# Swaps in a nanobody against a CdiI immunity protein domain

The target is the CdiI immunity protein domain-containing protein from *Yersinia intermedia*, and the binder is a nanobody. Residues are numbered sequentially along each chain as shown.

Target sequence: MNKELKLFDDVLYISNAEYIYNVLHSIQKDDRLSDVIDLLDEDLLQIKYLNGSIVDVGWYPSFDESGYFKVMSIRHDDWENPIYSSTLGFSLNQLLEEIKMAISKI

Starting nanobody, the initial reference: QVQLQESGGGLVQPGGSLRLSCAASGSSVTDYHMGWYRQPPGKQREWVATIFRNGIIRYADSVKGRFAISRDNAKNTVYLQMNDLKPEDTAVYYCNADNPYRNSWGQGTQVTVSS

Backbone model:
């Protein structure tokens, strides 16, 4: 059974997901950083897979307009050695593409 | 685990108002992002509004300016004030509690907007 992940105007279907935590569903493509900065903390998206893998997105430092998204794919709870890691500024189009890339590495 | 019970649905004419309530038990509403979703007849469930743990509020474009979500921490209850209701607002409305560890849904309450 696939779980639905709503990101901006897109819907992704995630196979083998056990749990999806998603703050980003509340952000629209035309939102500016100043419109959403108060939502941007370290816990924006987590896709927890049945095999224990995780796709994680956060903003660092929390609530700081000079911060960055960090997108990671993690296996075996090894946050120190992600199998995919990317950082990017506030670009929702690029964030969507990086999330898709991180999912593909699982 | 948090348990959620919606109430306040019903039949209303276009332009009318309803207030939905979501009473929570088992955990505090402040431990969760609390949301309202709706499922129109024959369609998939769609997001309506969220009040985040830190008190920030966001709305779907289709309801902005007409709906207002609020939280009463003392009553452990979340509300959705729905004004200027339209036939397209007809749906089963669900309360949701979400955080990185747990997600819970209520049973839903029917809202029907028809002349």
């Amino acid at each position: 059974m696939n779980k639905e992940l709503k990101l901006f105007d897109d819907v992704l279907y995630i196979s083998n997901a056990e749990y999806i935590y998603n703050v980003l569903h509340s952000i629209q493509k035309d939102d500016r950083l100043s419109d959403v900065i108060d939502l941007l903390d370290e816990d924006l998206l987590q896709i927890k897979y049945l095999n224990g893998s995780i796709v994680d997105v956060g903003w660092y430092p929390s609530f700081d307009e000079s911060g960055y998204f960090k997108v990671m794919s993690i296996r075996h709870d090894d946050w120190e050695n992600p199998i995919y890691s990317s950082t990017l500024g506030f670009s929702l189009n690029q964030l969507l593409e990086e999330i898709k890339m991180a999912i593909s590495k699982i | 685990q948090v348990q959620l019970q919606e109430s306040g649905g019903g039949l209303v004419q276009p332009g009318g108002s309803l207030r939905l309530s979501c009473a929570a038990s088992g955990s505090s509403v402040t431990d969760y992002h609390m949301g309202w979703y709706r499922q129109p007849p024959g369609k998939q469930r769609e997001w309506v509004a969220t009040i985040f743990r830190n008190g920030i509020i966001r709305y779907a474009d289709s309801v902005k300016g007409r709906f207002a979500i609020s939280r009463d921490n003392a009553k452990n209850t979340v509300y959705l004030q729905m004004n200027d209701l339209k036939p397209e607002d007809t749906a089963v409305y669900y309360c949701n509690a979400d955080n990185p560890y747990r997600n819970s849904w209520g049973q839903g309450t029917q809202v029907t907007v028809s002349s």

Nobody has measured binding here: the structures and the effects of every swap are computed by a structure prediction model.

## Isoleucine 56 to glycine

Q: The binder's Ile56, in CDR2, packs against Asp38 and Leu39 on a helix of the target. What happens if glycine takes its place, removing the whole side chain?

A: Predicted affinity is far lower, and the reference stays as it was. The model no longer finds a placement it trusts, so there are no new contacts to read. The likely reason is size: glycine has no side chain to cover the target's Leu39.

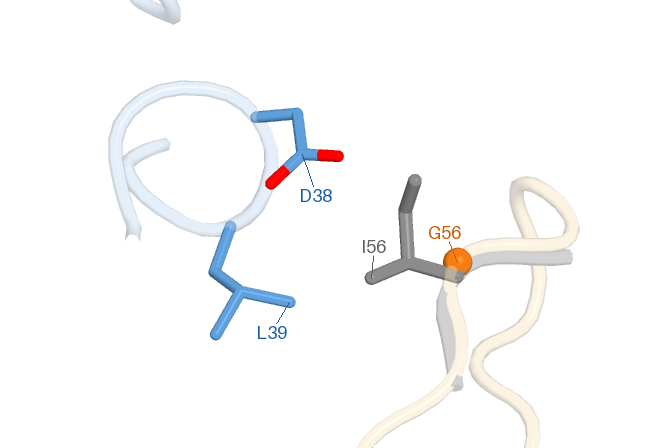
Close-up of isoleucine 56 to glycine, with the old side chain in gray, the new one in orange and the target's Asp38 and Leu39 in blue. The close-ups each come from a single predicted structure, whose polar contacts are dashed; only those that persist from model to model count as bonds in the text.

## Arginine 58 to lysine

Q: The binder's Arg58, also in CDR2, does several jobs. Its side chain hydrogen-bonds to the backbone of the target's Ser26, packs on Ser26 and Leu39, and forms a salt bridge with Asp31. Lysine is also long and positively charged. Can it stand in?

A: By the model, this variant is much less likely to bind, so the reference keeps its arginine. No reliable pose emerges, and lysine's own contacts stay unknown. Since the charge is conserved, positive charge alone is probably not enough here.

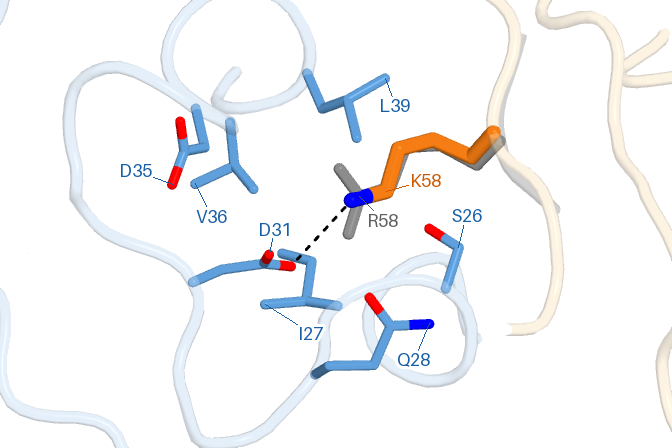
Close-up of arginine 58 to lysine, with the target's Ser26, Ile27, Gln28, Asp31, Asp35, Val36 and Leu39.

## Phenylalanine 52 to asparagine

Q: In CDR2, the binder's Phe52 packs on three target residues: Val23 and Ser26 in loops, and Leu39 in a helix. What does asparagine, smaller and polar, do in that place?

A: It is predicted to destabilize the complex severely. The reference is unchanged, and the model offers no dependable pose for the variant. Asparagine lacks the broad greasy ring that covered Val23 and Leu39, which is a plausible reason for the loss.

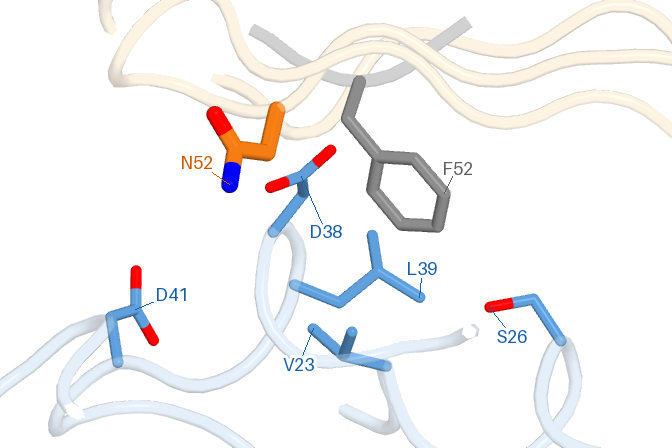
Close-up of phenylalanine 52 to asparagine, with the target's Val23, Ser26, Asp38, Leu39 and Asp41.

## Proline 100 to lysine

Q: The binder's Pro100, in CDR3, packs on the target's Tyr21, and its backbone hydrogen-bonds to Lys48; both target residues lie in strands. Lysine brings length and a positive charge. Does the site have a use for them?

A: The modelled interaction gets stronger, and Lys100 enters the reference. It still packs on Tyr21 and keeps the backbone hydrogen bond to Lys48, while adding packing and a salt bridge with the target's Asp43, in a loop. Elsewhere, the binder's Asn54 loses its hydrogen bond to the backbone of Asp38. The new pairing of opposite charges probably outweighs that loss.

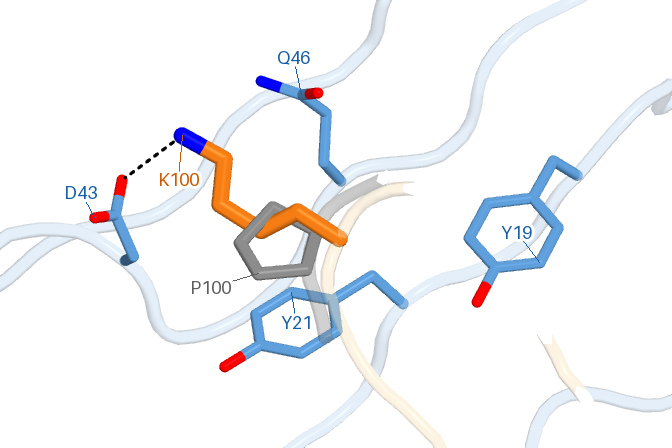
Close-up of proline 100 to lysine, with the target's Tyr19, Tyr21, Asp43 and Gln46.

## Phenylalanine 52 to tyrosine

Q: Back to the binder's Phe52, still packed on the target's Val23, Ser26 and Leu39. Tyrosine keeps the aromatic ring and adds a hydroxyl. Is that polar group welcome?

A: This swap is predicted to strengthen binding, and the reference now carries Tyr52. The new side chain packs on Val23, His25 and Leu39, and hydrogen-bonds to Ser26 and to the backbone of Val23. A likely reading is that the ring preserves the packing while the hydroxyl finds polar partners.

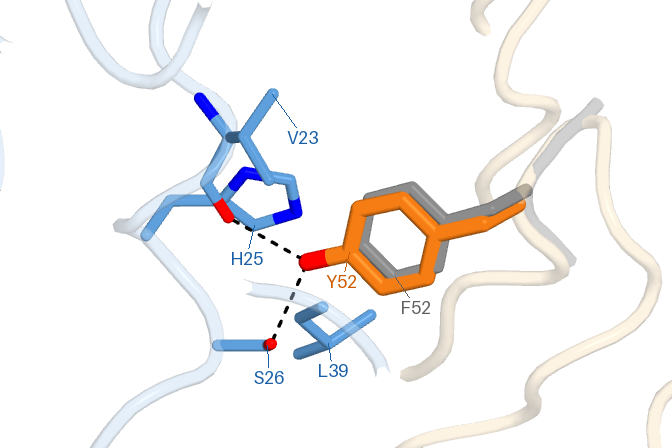
Close-up of phenylalanine 52 to tyrosine, with the target's Val23, His25, Ser26 and Leu39.

## Arginine 58 to alanine

Q: In the current reference, the binder's Arg58 packs on the target's Ser26 and Leu39 and holds its salt bridge with Asp31. What is left if the side chain is cut back to alanine?

A: Very little: the complex is predicted to be strongly destabilized, and Arg58 is retained. Ala58 only grazes Ser26. It is too short to cover Leu39 and has no charge to offer Asp31, which probably accounts for the drop.

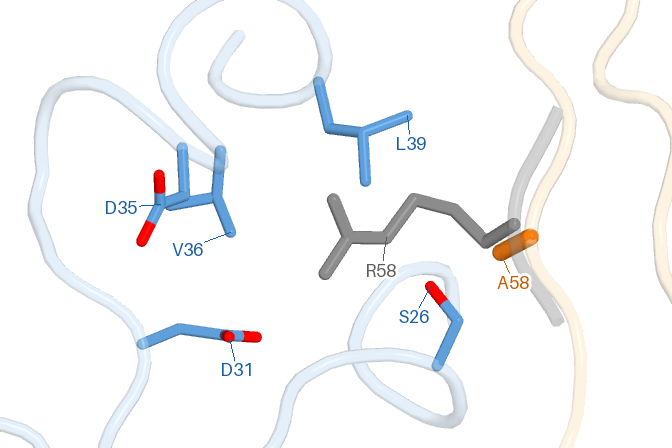
Close-up of arginine 58 to alanine, with the target's Ser26, Asp31, Asp35, Val36 and Leu39.

## Asparagine 99 to phenylalanine

Q: The binder's Asn99, in CDR3, meets the target's Tyr19 through a backbone hydrogen bond, not through its side chain. Is the side chain therefore free to become a large aromatic?

A: Predicted affinity is lower, and the reference keeps Asn99. Phe99 makes only slight contact with Tyr19 and Tyr21, and its backbone bond is gone. The rest of the binder's loop re-pairs: Asp98 packs on Tyr21, Lys100 shifts its backbone hydrogen bond from Lys48 to Tyr19, and Tyr101 hydrogen-bonds to Gln46, while Arg102 and Asn103 lose their backbone bonds to Tyr19. The bulk of phenylalanine may be what disturbs the loop.

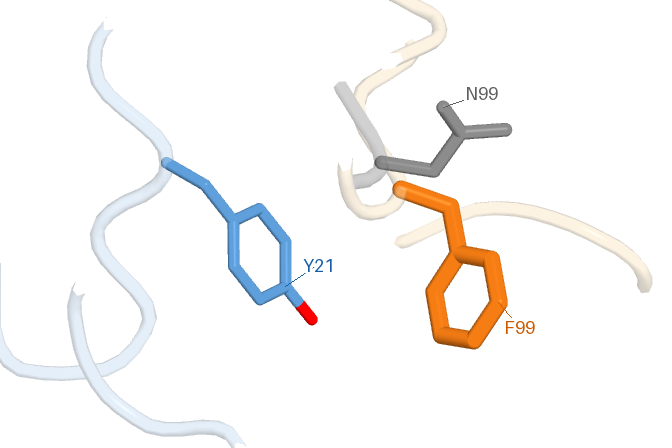
Close-up of asparagine 99 to phenylalanine, with the target's Tyr21.

## Isoleucine 56 to valine

Q: The binder's Ile56 still packs on the target's Asp38 and Leu39. Valine is also greasy, but slightly smaller. Does the trim matter?

A: By the model, the variant is more likely to bind, and Val56 joins the reference. Yet it packs on the same two residues, so the contacts do not explain the gain. They show only that a smaller hydrophobic side chain can still cover this patch.

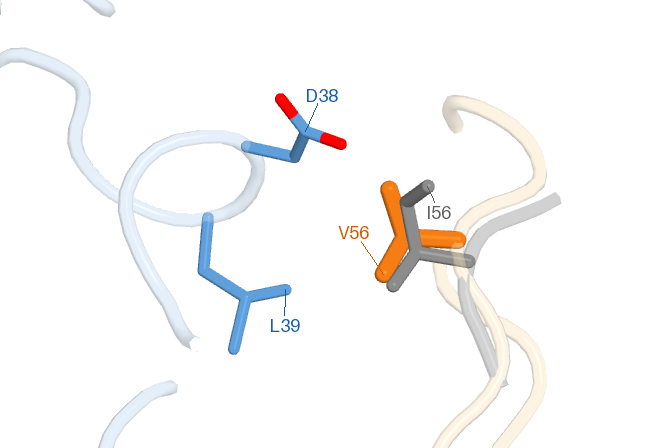
Close-up of isoleucine 56 to valine, with the target's Asp38 and Leu39.

## Aspartate 98 to asparagine

Q: In CDR3, the binder's Asp98 hydrogen-bonds to the target's Tyr19. Asparagine is similar in size but carries no charge. Is the charge needed?

A: Predicted binding is about the same, and the reference stays put. Asn98 also hydrogen-bonds to Tyr19, although the binder's Asn103 loses its backbone bond to that residue. The negative charge is probably not essential, since a neutral polar group makes the same contact.

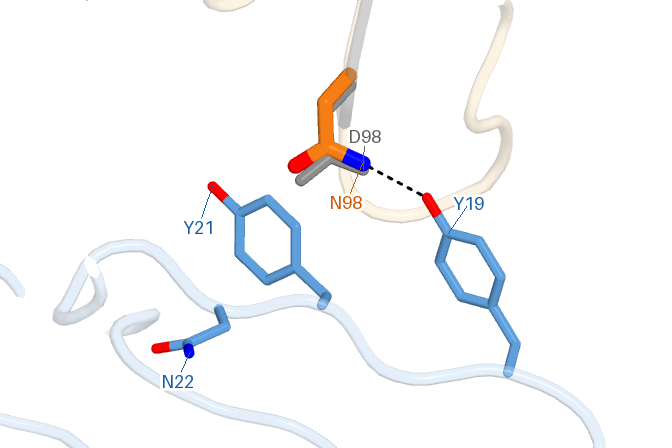
Close-up of aspartate 98 to asparagine, with the target's Tyr19, Tyr21 and Asn22.

## Aspartate 98 to glutamate

Q: Now keep the charge on the binder's Asp98, the partner of the target's Tyr19, and lengthen the side chain to glutamate. Does the extra reach help?

A: The model sees no real change in binding, so Asp98 remains in the reference. Glu98 packs on Tyr21 and hydrogen-bonds to the backbone of Asn22 instead of to Tyr19, and Asn103's backbone bond to Tyr19 is again lost. The longer side chain seems to exchange one set of contacts for another of similar worth.

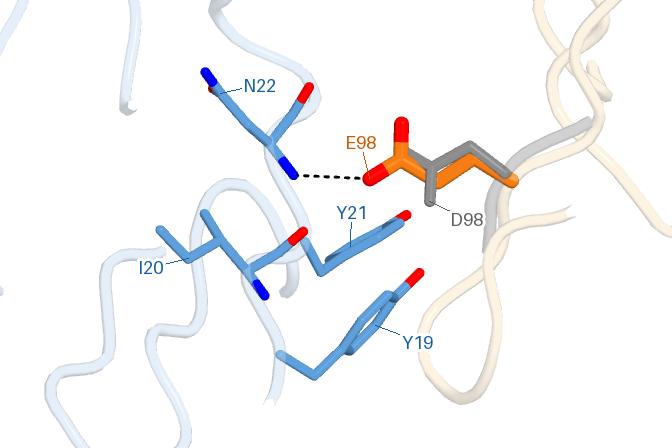
Close-up of aspartate 98 to glutamate, with the target's Tyr19, Ile20, Tyr21 and Asn22.

## Asparagine 103 to tyrosine

Q: The binder's Asn103, late in CDR3, packs on the target's Tyr19 and also hydrogen-bonds to it through its backbone. Would a tyrosine stack up better against another tyrosine?

A: This swap is predicted to weaken binding, and Asn103 stays. Tyr103 still packs on Tyr19, but the backbone bond disappears. That loss alone is a poor explanation, because both swaps at position 98 also lost it without a clear penalty. The contacts leave the cause open.

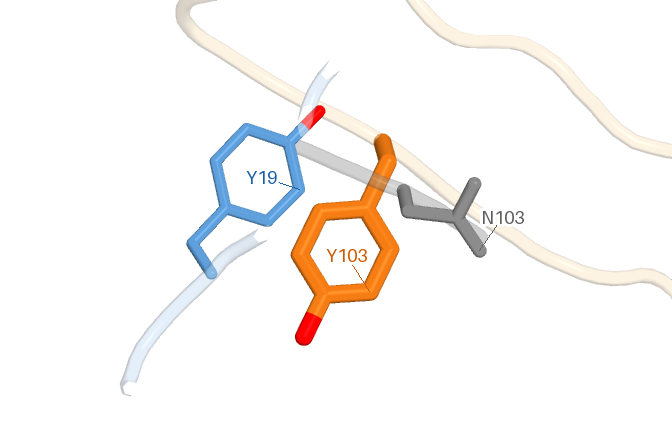
Close-up of asparagine 103 to tyrosine, with the target's Tyr19.

## Tyrosine 52 to valine

Q: The binder's Tyr52 now packs on the target's Val23, His25 and Leu39, with hydrogen bonds to Ser26 and the backbone of Val23. Valine is greasy too, but small and without a ring. Is greasiness sufficient?

A: The modelled interaction becomes far weaker, and the reference holds on to Tyr52. Val52 has only a faint touch on Leu39; a new hydrogen bond from the binder's Tyr37 to His25 does not make up the difference. Valine is probably too small to span the area that an aromatic ring covers.

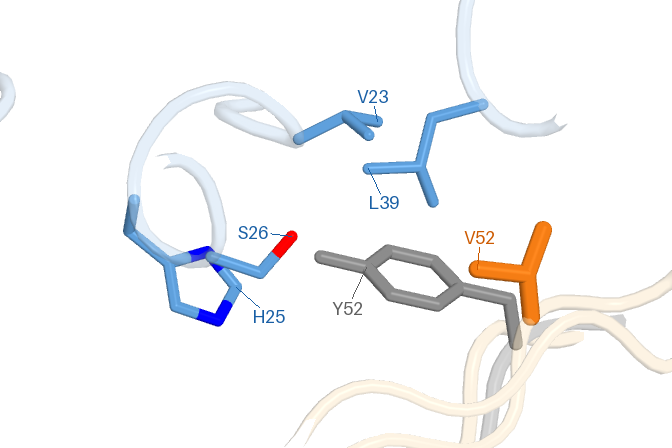
Close-up of tyrosine 52 to valine, with the target's Val23, His25, Ser26 and Leu39.

## Tyrosine 101 to glycine

Q: The binder's Tyr101, in CDR3, makes only light contact with the target's Tyr19 and Lys48. Can a side chain that does so little be deleted?

A: Predicted affinity falls sharply, and Tyr101 stays in the reference. The model cannot place the variant with confidence. Such slight contacts do not explain so large a drop; the side chain may matter in some way the contacts do not show.

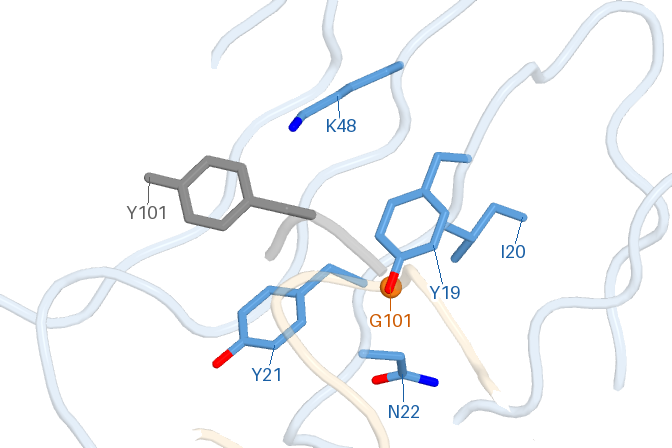
Close-up of tyrosine 101 to glycine, the variant laid onto the earlier design's pose, with the target's Tyr19, Ile20, Tyr21, Asn22 and Lys48.

## Arginine 58 to tyrosine

Q: The binder's Arg58 again shows its full set of contacts: a hydrogen bond to the backbone of the target's Ser26, packing on Ser26 and Leu39, and the salt bridge with Asp31. Could a large aromatic with a hydroxyl replace it?

A: The variant is much less likely to bind, by the model, and arginine is kept. Tyr58 does find contacts, packing on Ser26, Val36 and Leu39 and hydrogen-bonding to the backbone of Asp35. But the salt bridge is gone, and neighbors suffer: Thr50 loses its hydrogen bond to His25, Tyr52 its packing on His25, and Val56 its packing on Leu39. Tyrosine's lack of positive charge is a likely part of the problem.

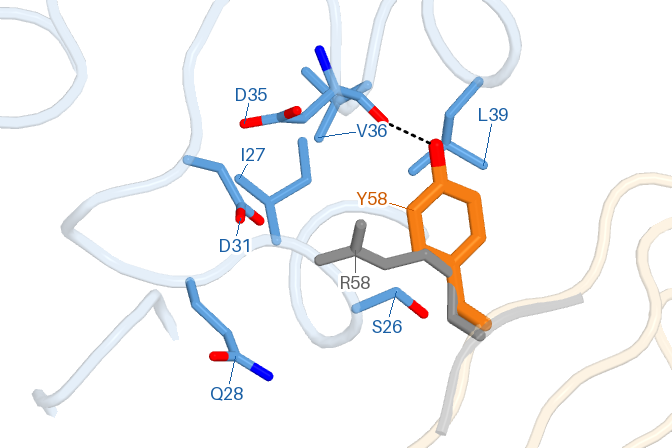
Close-up of arginine 58 to tyrosine, with the target's Ser26, Ile27, Gln28, Asp31, Asp35, Val36 and Leu39.

## Aspartate 98 to asparagine with asparagine 103 to glutamate

Q: Two swaps come together in the binder's CDR3. Asp98 hydrogen-bonds to the target's Tyr19; Asn103 packs on that same tyrosine and bonds to it through its backbone. What does the pair do?

A: It is predicted to stabilize the complex, and both swaps are carried forward. Asn98 now only brushes Tyr19 and Tyr21, while Glu103 packs on Tyr19 without the backbone bond. These contacts do not explain the gain. Asparagine 98 alone made no clear difference, so the benefit may come from Glu103 or from the combination; glutamate 103 has not been tested by itself.

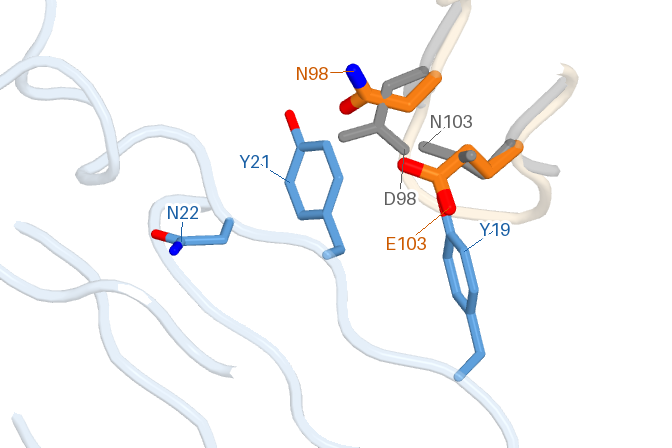
Close-up of aspartate 98 to asparagine with asparagine 103 to glutamate, with the target's Tyr19, Tyr21 and Asn22.

## Tyrosine 101 to threonine

Q: The binder's Tyr101 still rests lightly on the target's Tyr19 and Lys48. Threonine is smaller and has no ring, but it is more than glycine. Is it enough?

A: Predicted affinity barely moves, and the reference keeps Tyr101. Thr101 makes the same light contacts with Tyr19 and Lys48. The aromatic ring is therefore probably not what this position requires.

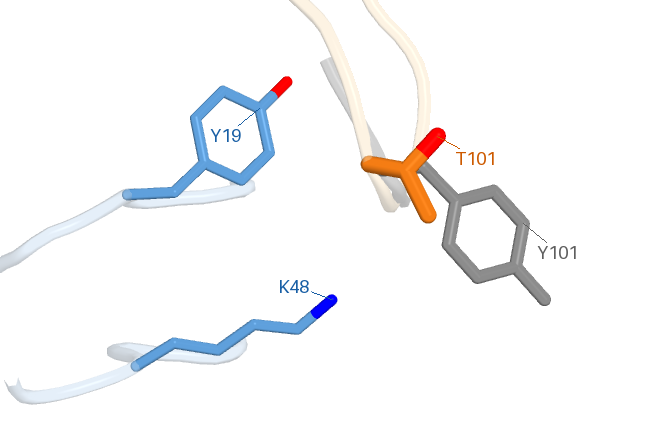
Close-up of tyrosine 101 to threonine, with the target's Tyr19 and Lys48.

## The best design and what this target wants

The overall best is the reference carrying Tyr52, Val56, Asn98, Lys100 and Glu103. Its predicted binding is far stronger than that of the starting nanobody.

Best design: QVQLQESGGGLVQPGGSLRLSCAASGSSVTDYHMGWYRQPPGKQREWVATIYRNGVIRYADSVKGRFAISRDNAKNTVYLQMNDLKPEDTAVYYCNANNKYRESWGQGTQVTVSS

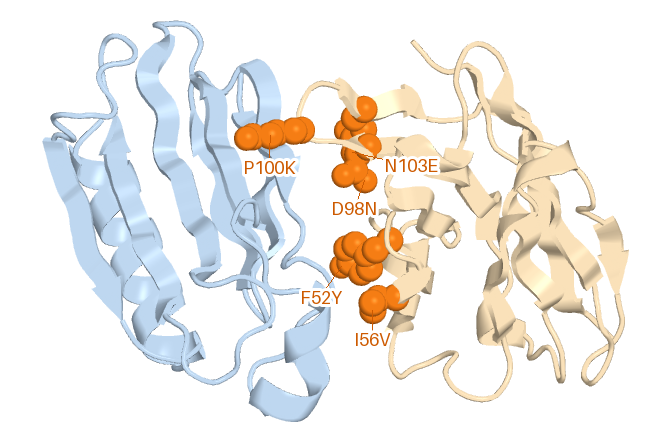
The whole complex, with the target in pale blue, the binder in pale orange and the side chains that differ from the start as orange spheres.

The predictions favor a CDR2 that covers the target's Val23 to Ser26 loop and the helix at Asp38 and Leu39. At binder position 52 they favor an aromatic, with tyrosine ahead of phenylalanine; asparagine and valine both do badly. Position 56 suits a compact greasy side chain, valine over isoleucine, and glycine is to be avoided. Position 58 calls for arginine: lysine, alanine and tyrosine each bring a large predicted loss, so neither charge nor bulk alone appears to suffice beside Asp31, Ser26 and Leu39.

In CDR3, lysine at 100 is favored, probably for its salt bridge with Asp43. Position 99 is best left as asparagine rather than phenylalanine, as its backbone meets Tyr19. Position 98 is tolerant: aspartate, asparagine and glutamate score alike when swapped alone. At 103, tyrosine is disfavored, while glutamate looks promising but has been seen only alongside Asn98. Position 101 accepts tyrosine or threonine but not glycine, for reasons the contacts leave unclear.

The binder's His33 on Tyr21, and Trp47 on His25 and Ser26, complete the modelled interface. Neither was varied, so their importance remains an open question.